An arginine on a β-strand is the most distinctive residue of this site on a BON domain-containing protein from a Planctomycetales bacterium. Around it lie further strand residues, a short loop and one face of a helix. The binder is a 124-residue nanobody. All structures and outcomes here are computed rather than measured, with the effect of each swap inferred from a prediction of the complex.

Target sequence: MMTAEPTKPARHSPADIAASILRDSSYQPIRALKCSFRDGVLTIEGRLPNFHMNQLALTAVQDIEGVARIDNKVDVAR

Starting nanobody: QVQLVESGGGLVQAGGSLKVSCAASGRTSSILTMAWFRQAPGKEREFVSGINLGGGTKYADSVKGRFTISRDNTKNTVSLQMDSLKPEDTAVYYCAADDYLNLDLEREEYYDYWGQGTQVTVSS

Predicted structure:
Amino acid sequence: MMTAEPTKPARHSPADIAASILRDSSYQPIRALKCSFRDGVLTIEGRLPNFHMNQLALTAVQDIEGVARIDNKVDVAR
Amino acid sequence: QVQLVESGGGLVQAGGSLKVSCAASGRTSSILTMAWFRQAPGKEREFVSGINLGGGTKYADSVKGRFTISRDNTKNTVSLQMDSLKPEDTAVYYCAADDYLNLDLEREEYYDYWGQGTQVTVSS
Repeated sequence: MMTAEPTKPARHSPADIAASILRDSSYQPIRALKCSFRDGVLTIEGRLPNFHMNQLALTAVQDIEGVARIDNKVDVAR
Repeated sequence: QVQLVESGGGLVQAGGSLKVSCAASGRTSSILTMAWFRQAPGKEREFVSGINLGGGTKYADSVKGRFTISRDNTKNTVSLQMDSLKPEDTAVYYCAADDYLNLDLEREEYYDYWGQGTQVTVSS
């Protein structure tokens, strides 16, 4: 489709923005989380040691433009 | 596979306070967003307040400053403290929940799970 998004070498996807935010966290397990994005849904995946860290990660990525909902696929293990 | 049961409704005088609660049971570990909606007789259901696991909260303009939503994640319970109640707050209050962390908390279509409602009646 000729009106499709042009190729942009410098533009960051919501997943890239989320990953950058998480890499700035003070908590190593949060820095290791993986992000993907499709159809308004940001998915975060990985392993965190407790519920509080999962909550911190979700809080950190809430305000990304283009994200309507977050799918939390994080495994919370003790 | 999630069931929501509201409680705490009742009759209260204008200016009074009431707390409604919603308990989730079943496969609740995945619930990230919970909200309250209400429906008065003859009116469409409307958003009251919502809370997500990331700490986001929202209130309808008509209840700001009077209602407080809170969530106890250890019990998968959301509560709505309603102060300075008015006759126009009379409605059936419905608990709603979703597996995603919803950022547009007021969007009724984002909630897959609904309770049966609890009646709140505010007498003048």

Numbering is sequential along each chain and follows no antibody scheme. At the start, the binder's CDR3 runs along the target's strand and loop, with Leu101 and Leu103 making backbone hydrogen bonds to Ile70 and Ala68. The target's Arg69 forms a salt bridge with the binder's Asp98, hydrogen-bonds to Asn102 and the Tyr110 backbone, and lies against Tyr100. In CDR2, Leu53 and Gly54 meet the target's helix, while Leu32 of CDR1 touches its Asn72. Each step tests a swap against the best design so far, called the reference.

## Step 1: Y100F

In the Y100F variant, the predicted interaction with the target is strengthened. The binder's Tyr100 rests against the target's Val41, Arg69, Ile70 and Asp71, and phenylalanine keeps all but Ile70 in this model. The swap removes only a hydroxyl with no evident hydrogen-bond partner, which may spare the cost of stripping water from it. Y100F enters the reference.

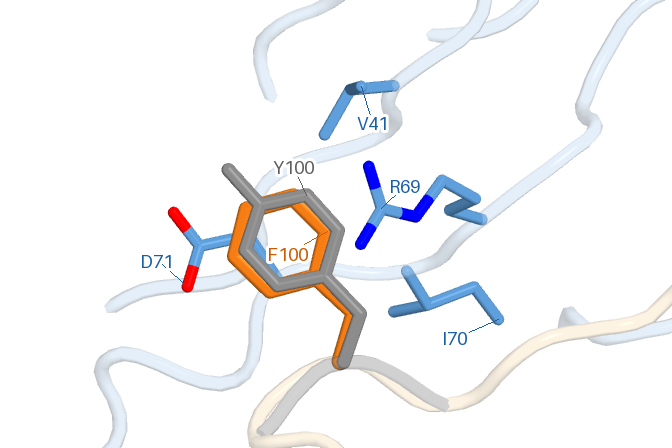
Y100F beside the target's Val41, Arg69, Ile70 and Asp71, with the old side chain gray, the new one orange and target residues blue. The close-ups each come from a single predicted structure, whose polar contacts are dashed; the text goes by what most predictions agree on, which may be fewer bonds.

## Step 2: L103I

Benchmarked against the reference, the L103I variant ranks higher for predicted binding. Isoleucine retains leucine's contacts with the target's Gln62, Val67 and Ala68, including the backbone hydrogen bond. The neighbouring binder residue, Asp104, now also touches Ala68 and bonds to it backbone to backbone. A β-branched side chain favors an extended chain, which plausibly helps this pairing. The swap is carried forward.

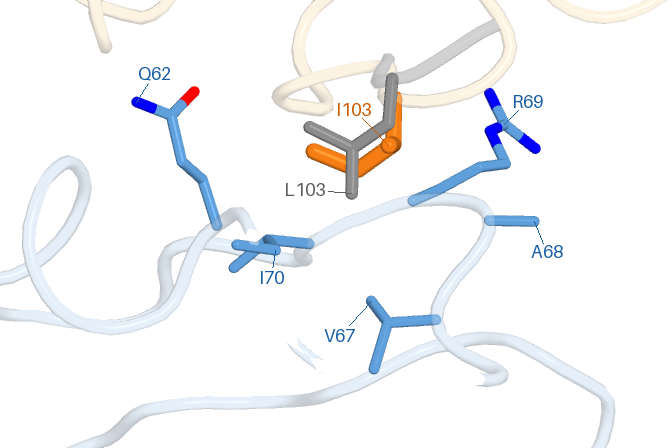
L103I with the target's Gln62, Val67, Ala68, Arg69 and Ile70.

## Step 3: G54R

Predicted binding with G54R worsens sharply. The binder's Gly54 makes a backbone hydrogen bond to Gln62 on the target's helix, whereas arginine simply leans on Thr59. The binder also loses the Leu53 hydrogen bond to Gln55 and the contacts of Leu32 with Asn72 and Ile103 with Val67. The long, charged side chain appears to unsettle the fit beyond its own loop, and glycine stays.

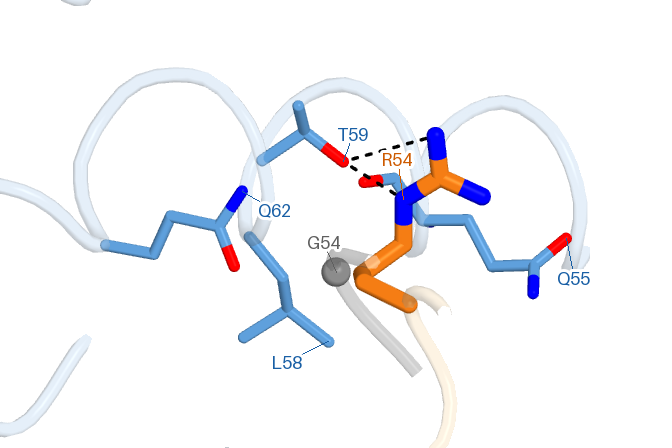
G54R with the target's Gln55, Leu58, Thr59 and Gln62.

## Step 4: Y110H

In the Y110H variant, the modelled interaction is weakened. Tyr110, in CDR3, lies against the target's Ala68 and Arg69 and hydrogen-bonds to the latter through its backbone. Histidine preserves the Arg69 contacts but no longer reaches Ala68, suggesting that the smaller, more polar ring covers this patch less well. Tyrosine is retained.

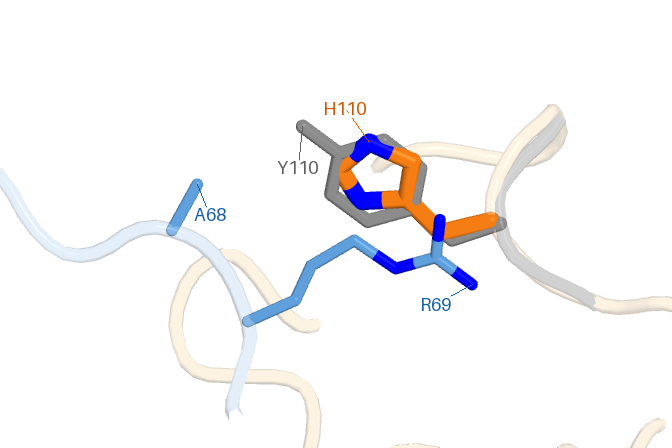
Y110H with the target's Ala68 and Arg69.

## Step 5: D104V

Against the reference, D104V ranks about equally for predicted binding. Valine touches the target's Ala68 and makes the same backbone hydrogen bond as aspartate, although the binder's Leu101 loses contact with Leu58. A main-chain bond needs no particular side chain, which may explain why removing the charge matters so little. The reference keeps Asp104.

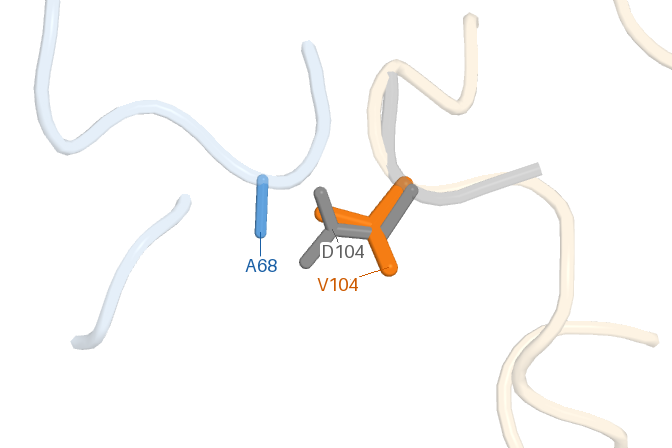
D104V beside the target's Ala68.

## Step 6: N52S

Computed binding with N52S worsens. Both asparagine and serine at this CDR2 position only graze the target's Gln62, so direct contact does not explain the result. Elsewhere, the binder's Leu32 leaves Asn72, and Leu53 loses its hydrogen bond to Gln55. Asn52 may therefore help shape its loop, and it remains in place.

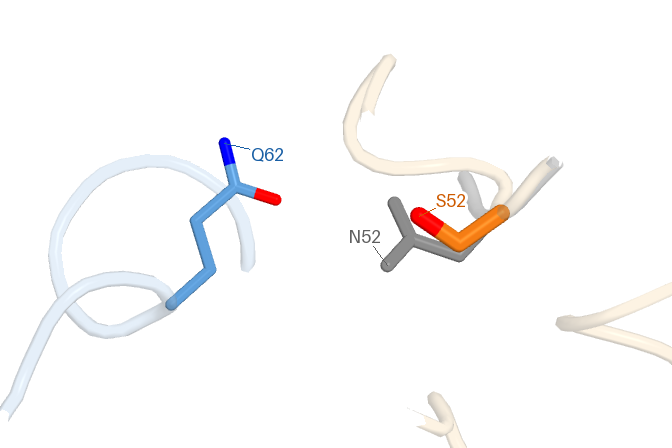
N52S near the target's Gln62.

## Step 7: F100Q

In the F100Q variant, the predicted interaction is greatly weakened. In the current reference, Phe100 spans the target's Val41, Arg69, Ile70 and Asp71. Glutamine hydrogen-bonds to Arg69 and touches Asp71 but gives up Val41 and Ile70, while the binder's Leu101 parts from Leu58. The new bond evidently does not compensate, perhaps because an amide is poorly suited to this partly nonpolar surface. The swap is dropped.

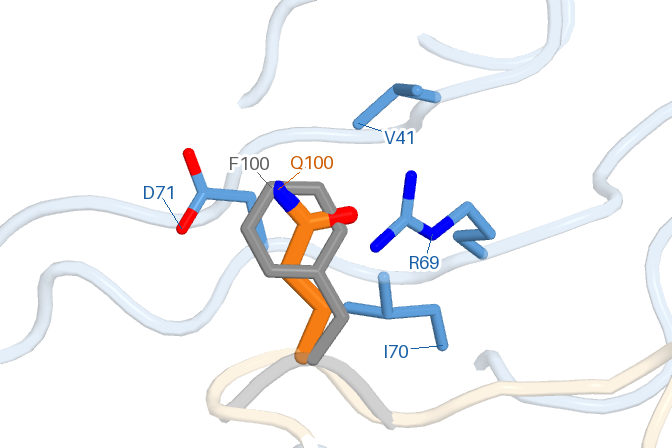
F100Q with the target's Val41, Arg69, Ile70 and Asp71.

## Step 8: G54K

Compared with the reference, G54K ranks lower for predicted binding. Lysine lies along the target's Thr59 and Gln62 and hydrogen-bonds to Thr59, in place of glycine's backbone bond to Gln62. The binder's Leu53 loses its contact with Phe51 and its bond to Gln55, and Leu32 again leaves Asn72. As with arginine, a long cationic side chain seems to disturb its neighbours, and it is not adopted.

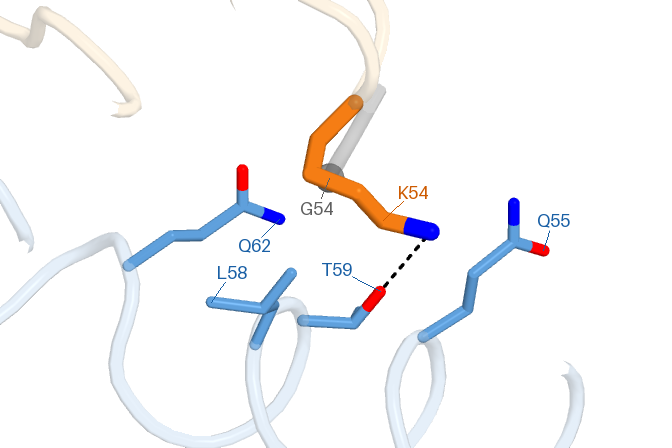
G54K with the target's Gln55, Leu58, Thr59 and Gln62.

## Step 9: G54L

Predicted binding with G54L improves. Leucine gives up glycine's hydrogen bond and settles against the target's Gln55, Leu58 and Gln62, which occupy successive turns of the helix. The binder's Leu53 loses its Phe51 contact and Gln55 bond, and Leu101 loses Leu58. Covering the hydrophobic Leu58 and the flanking glutamine stems with a compact, nonpolar side chain apparently outweighs these losses. G54L joins Y100F and L103I in the reference.

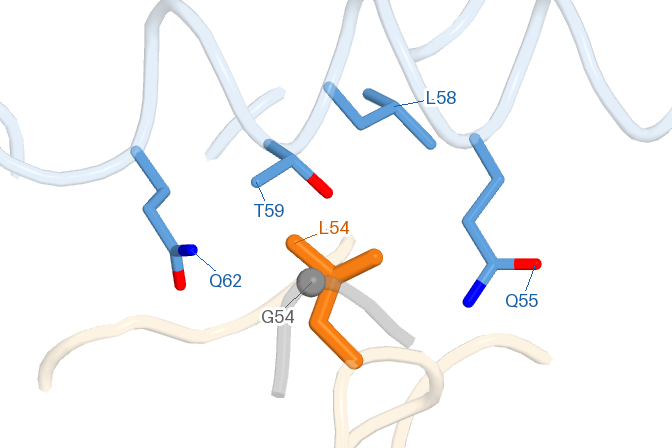
G54L with the target's Gln55, Leu58, Thr59 and Gln62.

## Step 10: D104E

In the D104E variant, the modelled interaction is essentially preserved. Glutamate is slightly longer than aspartate, with the same charge, and repeats its contact and backbone hydrogen bond with the target's Ala68. Together with the valine result, this suggests that the position contributes mainly through its backbone. The reference is unchanged.

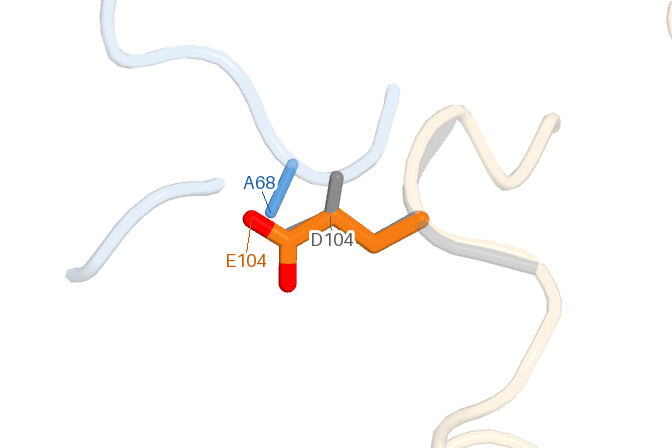
D104E beside the target's Ala68.

## Step 11: Y110S

Benchmarked against the reference, Y110S ranks lower for computed binding. Like histidine, serine keeps the contact and backbone bond with the target's Arg69 but loses Ala68. In CDR2, Leu53 regains the target's Phe51 while Leu54 loses Gln55. The loss shared by both replacements points to tyrosine's reach as its useful property, and Tyr110 stays.

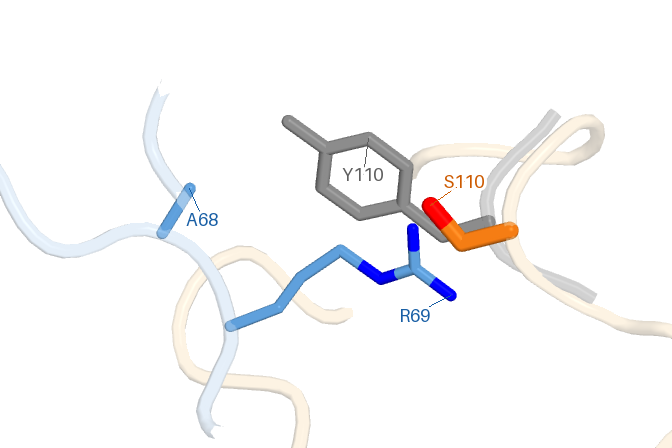
Y110S with the target's Ala68 and Arg69.

## Step 12: L101W

Predicted binding with L101W worsens greatly. The binder's Leu101 sits against the target's Ile70 and pairs with its backbone. The tryptophan variant cannot be placed on the target with confidence, so its contacts cannot be interpreted. One possibility is that the indole is too bulky to fit between strand and helix. Leucine is kept.

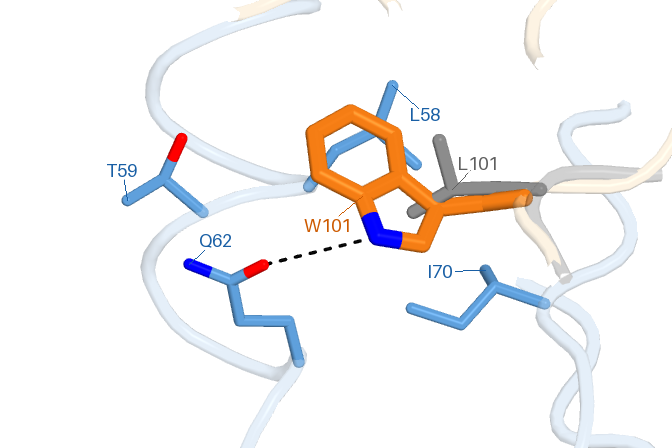
L101W with the target's Leu58, Thr59, Gln62 and Ile70.

## Step 13: F100L

In the F100L variant, the predicted interaction is about the same. Leucine reproduces phenylalanine's contacts with the target's Val41, Arg69, Ile70 and Asp71, though the binder's Leu54 slips from Gln55. An aromatic ring thus seems unnecessary here. With no clear gain, Phe100 remains.

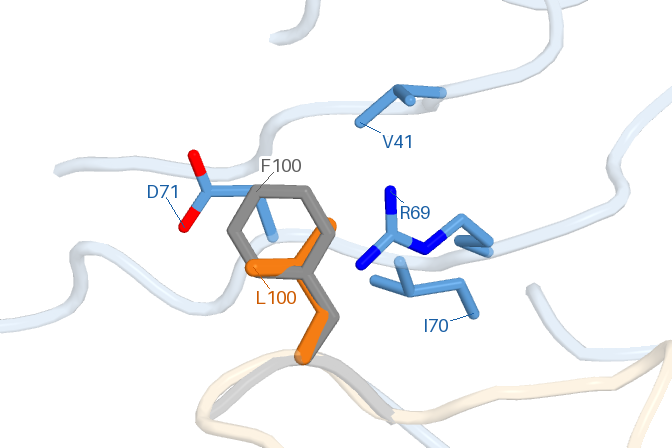
F100L with the target's Val41, Arg69, Ile70 and Asp71.

## Step 14: L54W

Set against the reference, L54W ranks far lower for predicted binding. Tryptophan retains leucine's contacts with the target's Gln55 and Leu58, but trades Gln62 for Phe51. Hydrophobicity alone is apparently insufficient, and the large, rigid ring probably fits the helix face less well. Leu54 stays.

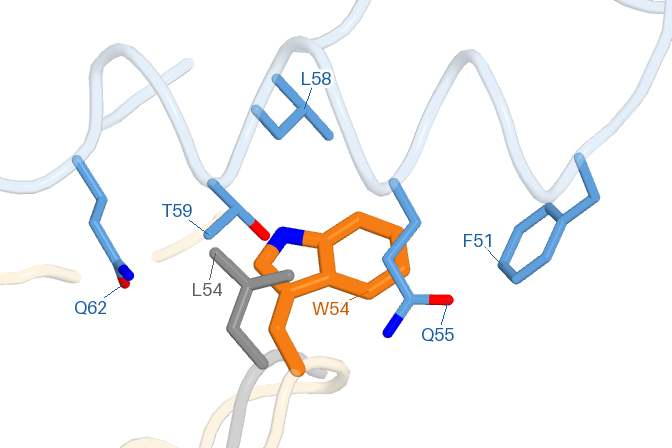
L54W with the target's Phe51, Gln55, Leu58, Thr59 and Gln62.

## Step 15: F100S

Modelled binding with F100S worsens. Serine touches and hydrogen-bonds to the target's Arg69 but abandons Val41, Ile70 and Asp71. The binder's Asn102 and Tyr110 both lose their hydrogen bonds to Arg69, although Leu53 regains Phe51. A polar group here may compete with the arginine's existing partners, and the swap is not kept.

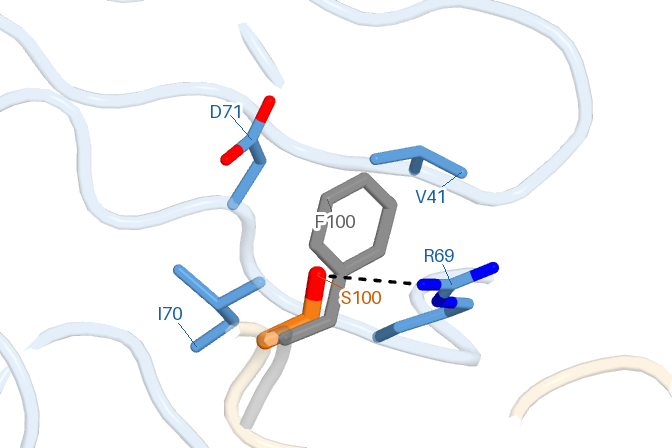
F100S with the target's Val41, Arg69, Ile70 and Asp71.

## Step 16: F100G

In the F100G variant, the predicted interaction is roughly preserved. Where phenylalanine covers the strand, glycine only brushes the target's Arg69 and Ile70. The binder's Asn102 gains contact with Arg69 and Leu53 with Gln55, while Leu54 loses Gln55 and Tyr110 loses its bond to Arg69. These shifts do not readily explain why the ring is dispensable. The series suggests that a polar side chain here costs more than an absent one. Phe100 is retained.

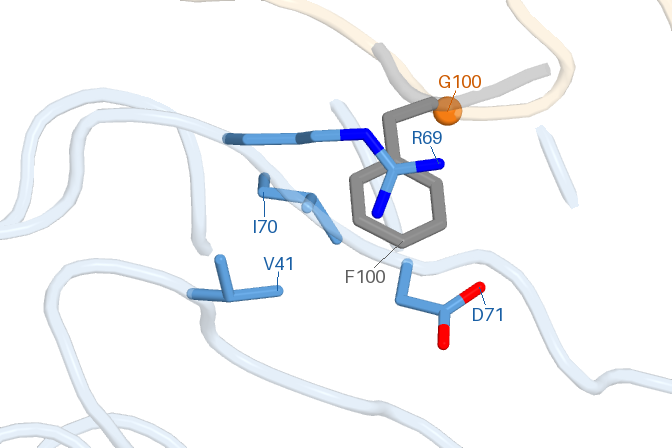
F100G with the target's Val41, Arg69, Ile70 and Asp71.

## The resulting design

The best design overall is G54L+Y100F+L103I. Its predicted binding is far better than that of the starting nanobody, and its interface is modelled with confidence.

Final sequence: QVQLVESGGGLVQAGGSLKVSCAASGRTSSILTMAWFRQAPGKEREFVSGINLLGGTKYADSVKGRFTISRDNTKNTVSLQMDSLKPEDTAVYYCAADDFLNIDLEREEYYDYWGQGTQVTVSS

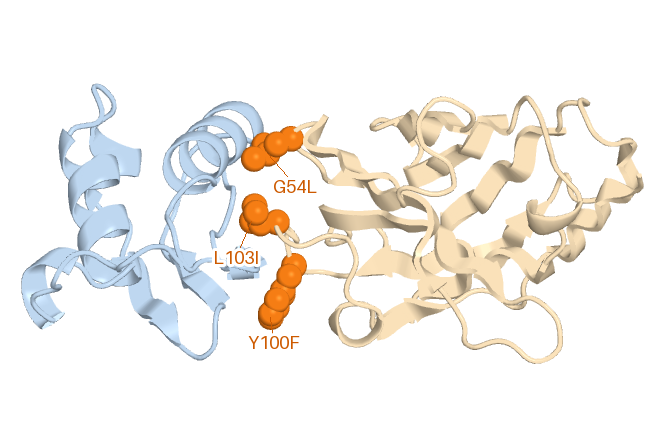
The whole final complex, with the target pale blue, the binder pale orange and the side chains that differ from the start as orange spheres.

## What the target wants from a binder

The predictions favor a CDR3 that pairs its backbone with the target's Ala68 and Ile70 through binder positions 101, 103 and 104. Leucine suits 101, isoleucine outperforms leucine at 103, and 104 accepts aspartate, glutamate or valine. The target's Arg69 is held by the binder's Asp98 and Asn102, neither of which was varied, and by Tyr110, whose ring also reaches Ala68. At binder position 100, phenylalanine, leucine and glycine fare about equally. On the helix, the target's Gln55, Leu58 and Gln62 favor a medium-sized nonpolar residue, leucine, at binder position 54, with asparagine preferred to serine at 52.

The same predictions argue against tryptophan at binder positions 54 and 101, long cationic residues at 54, and smaller polar residues at 110. They also disfavor polar groups at 100, even those that offer the target's Arg69 a new hydrogen bond.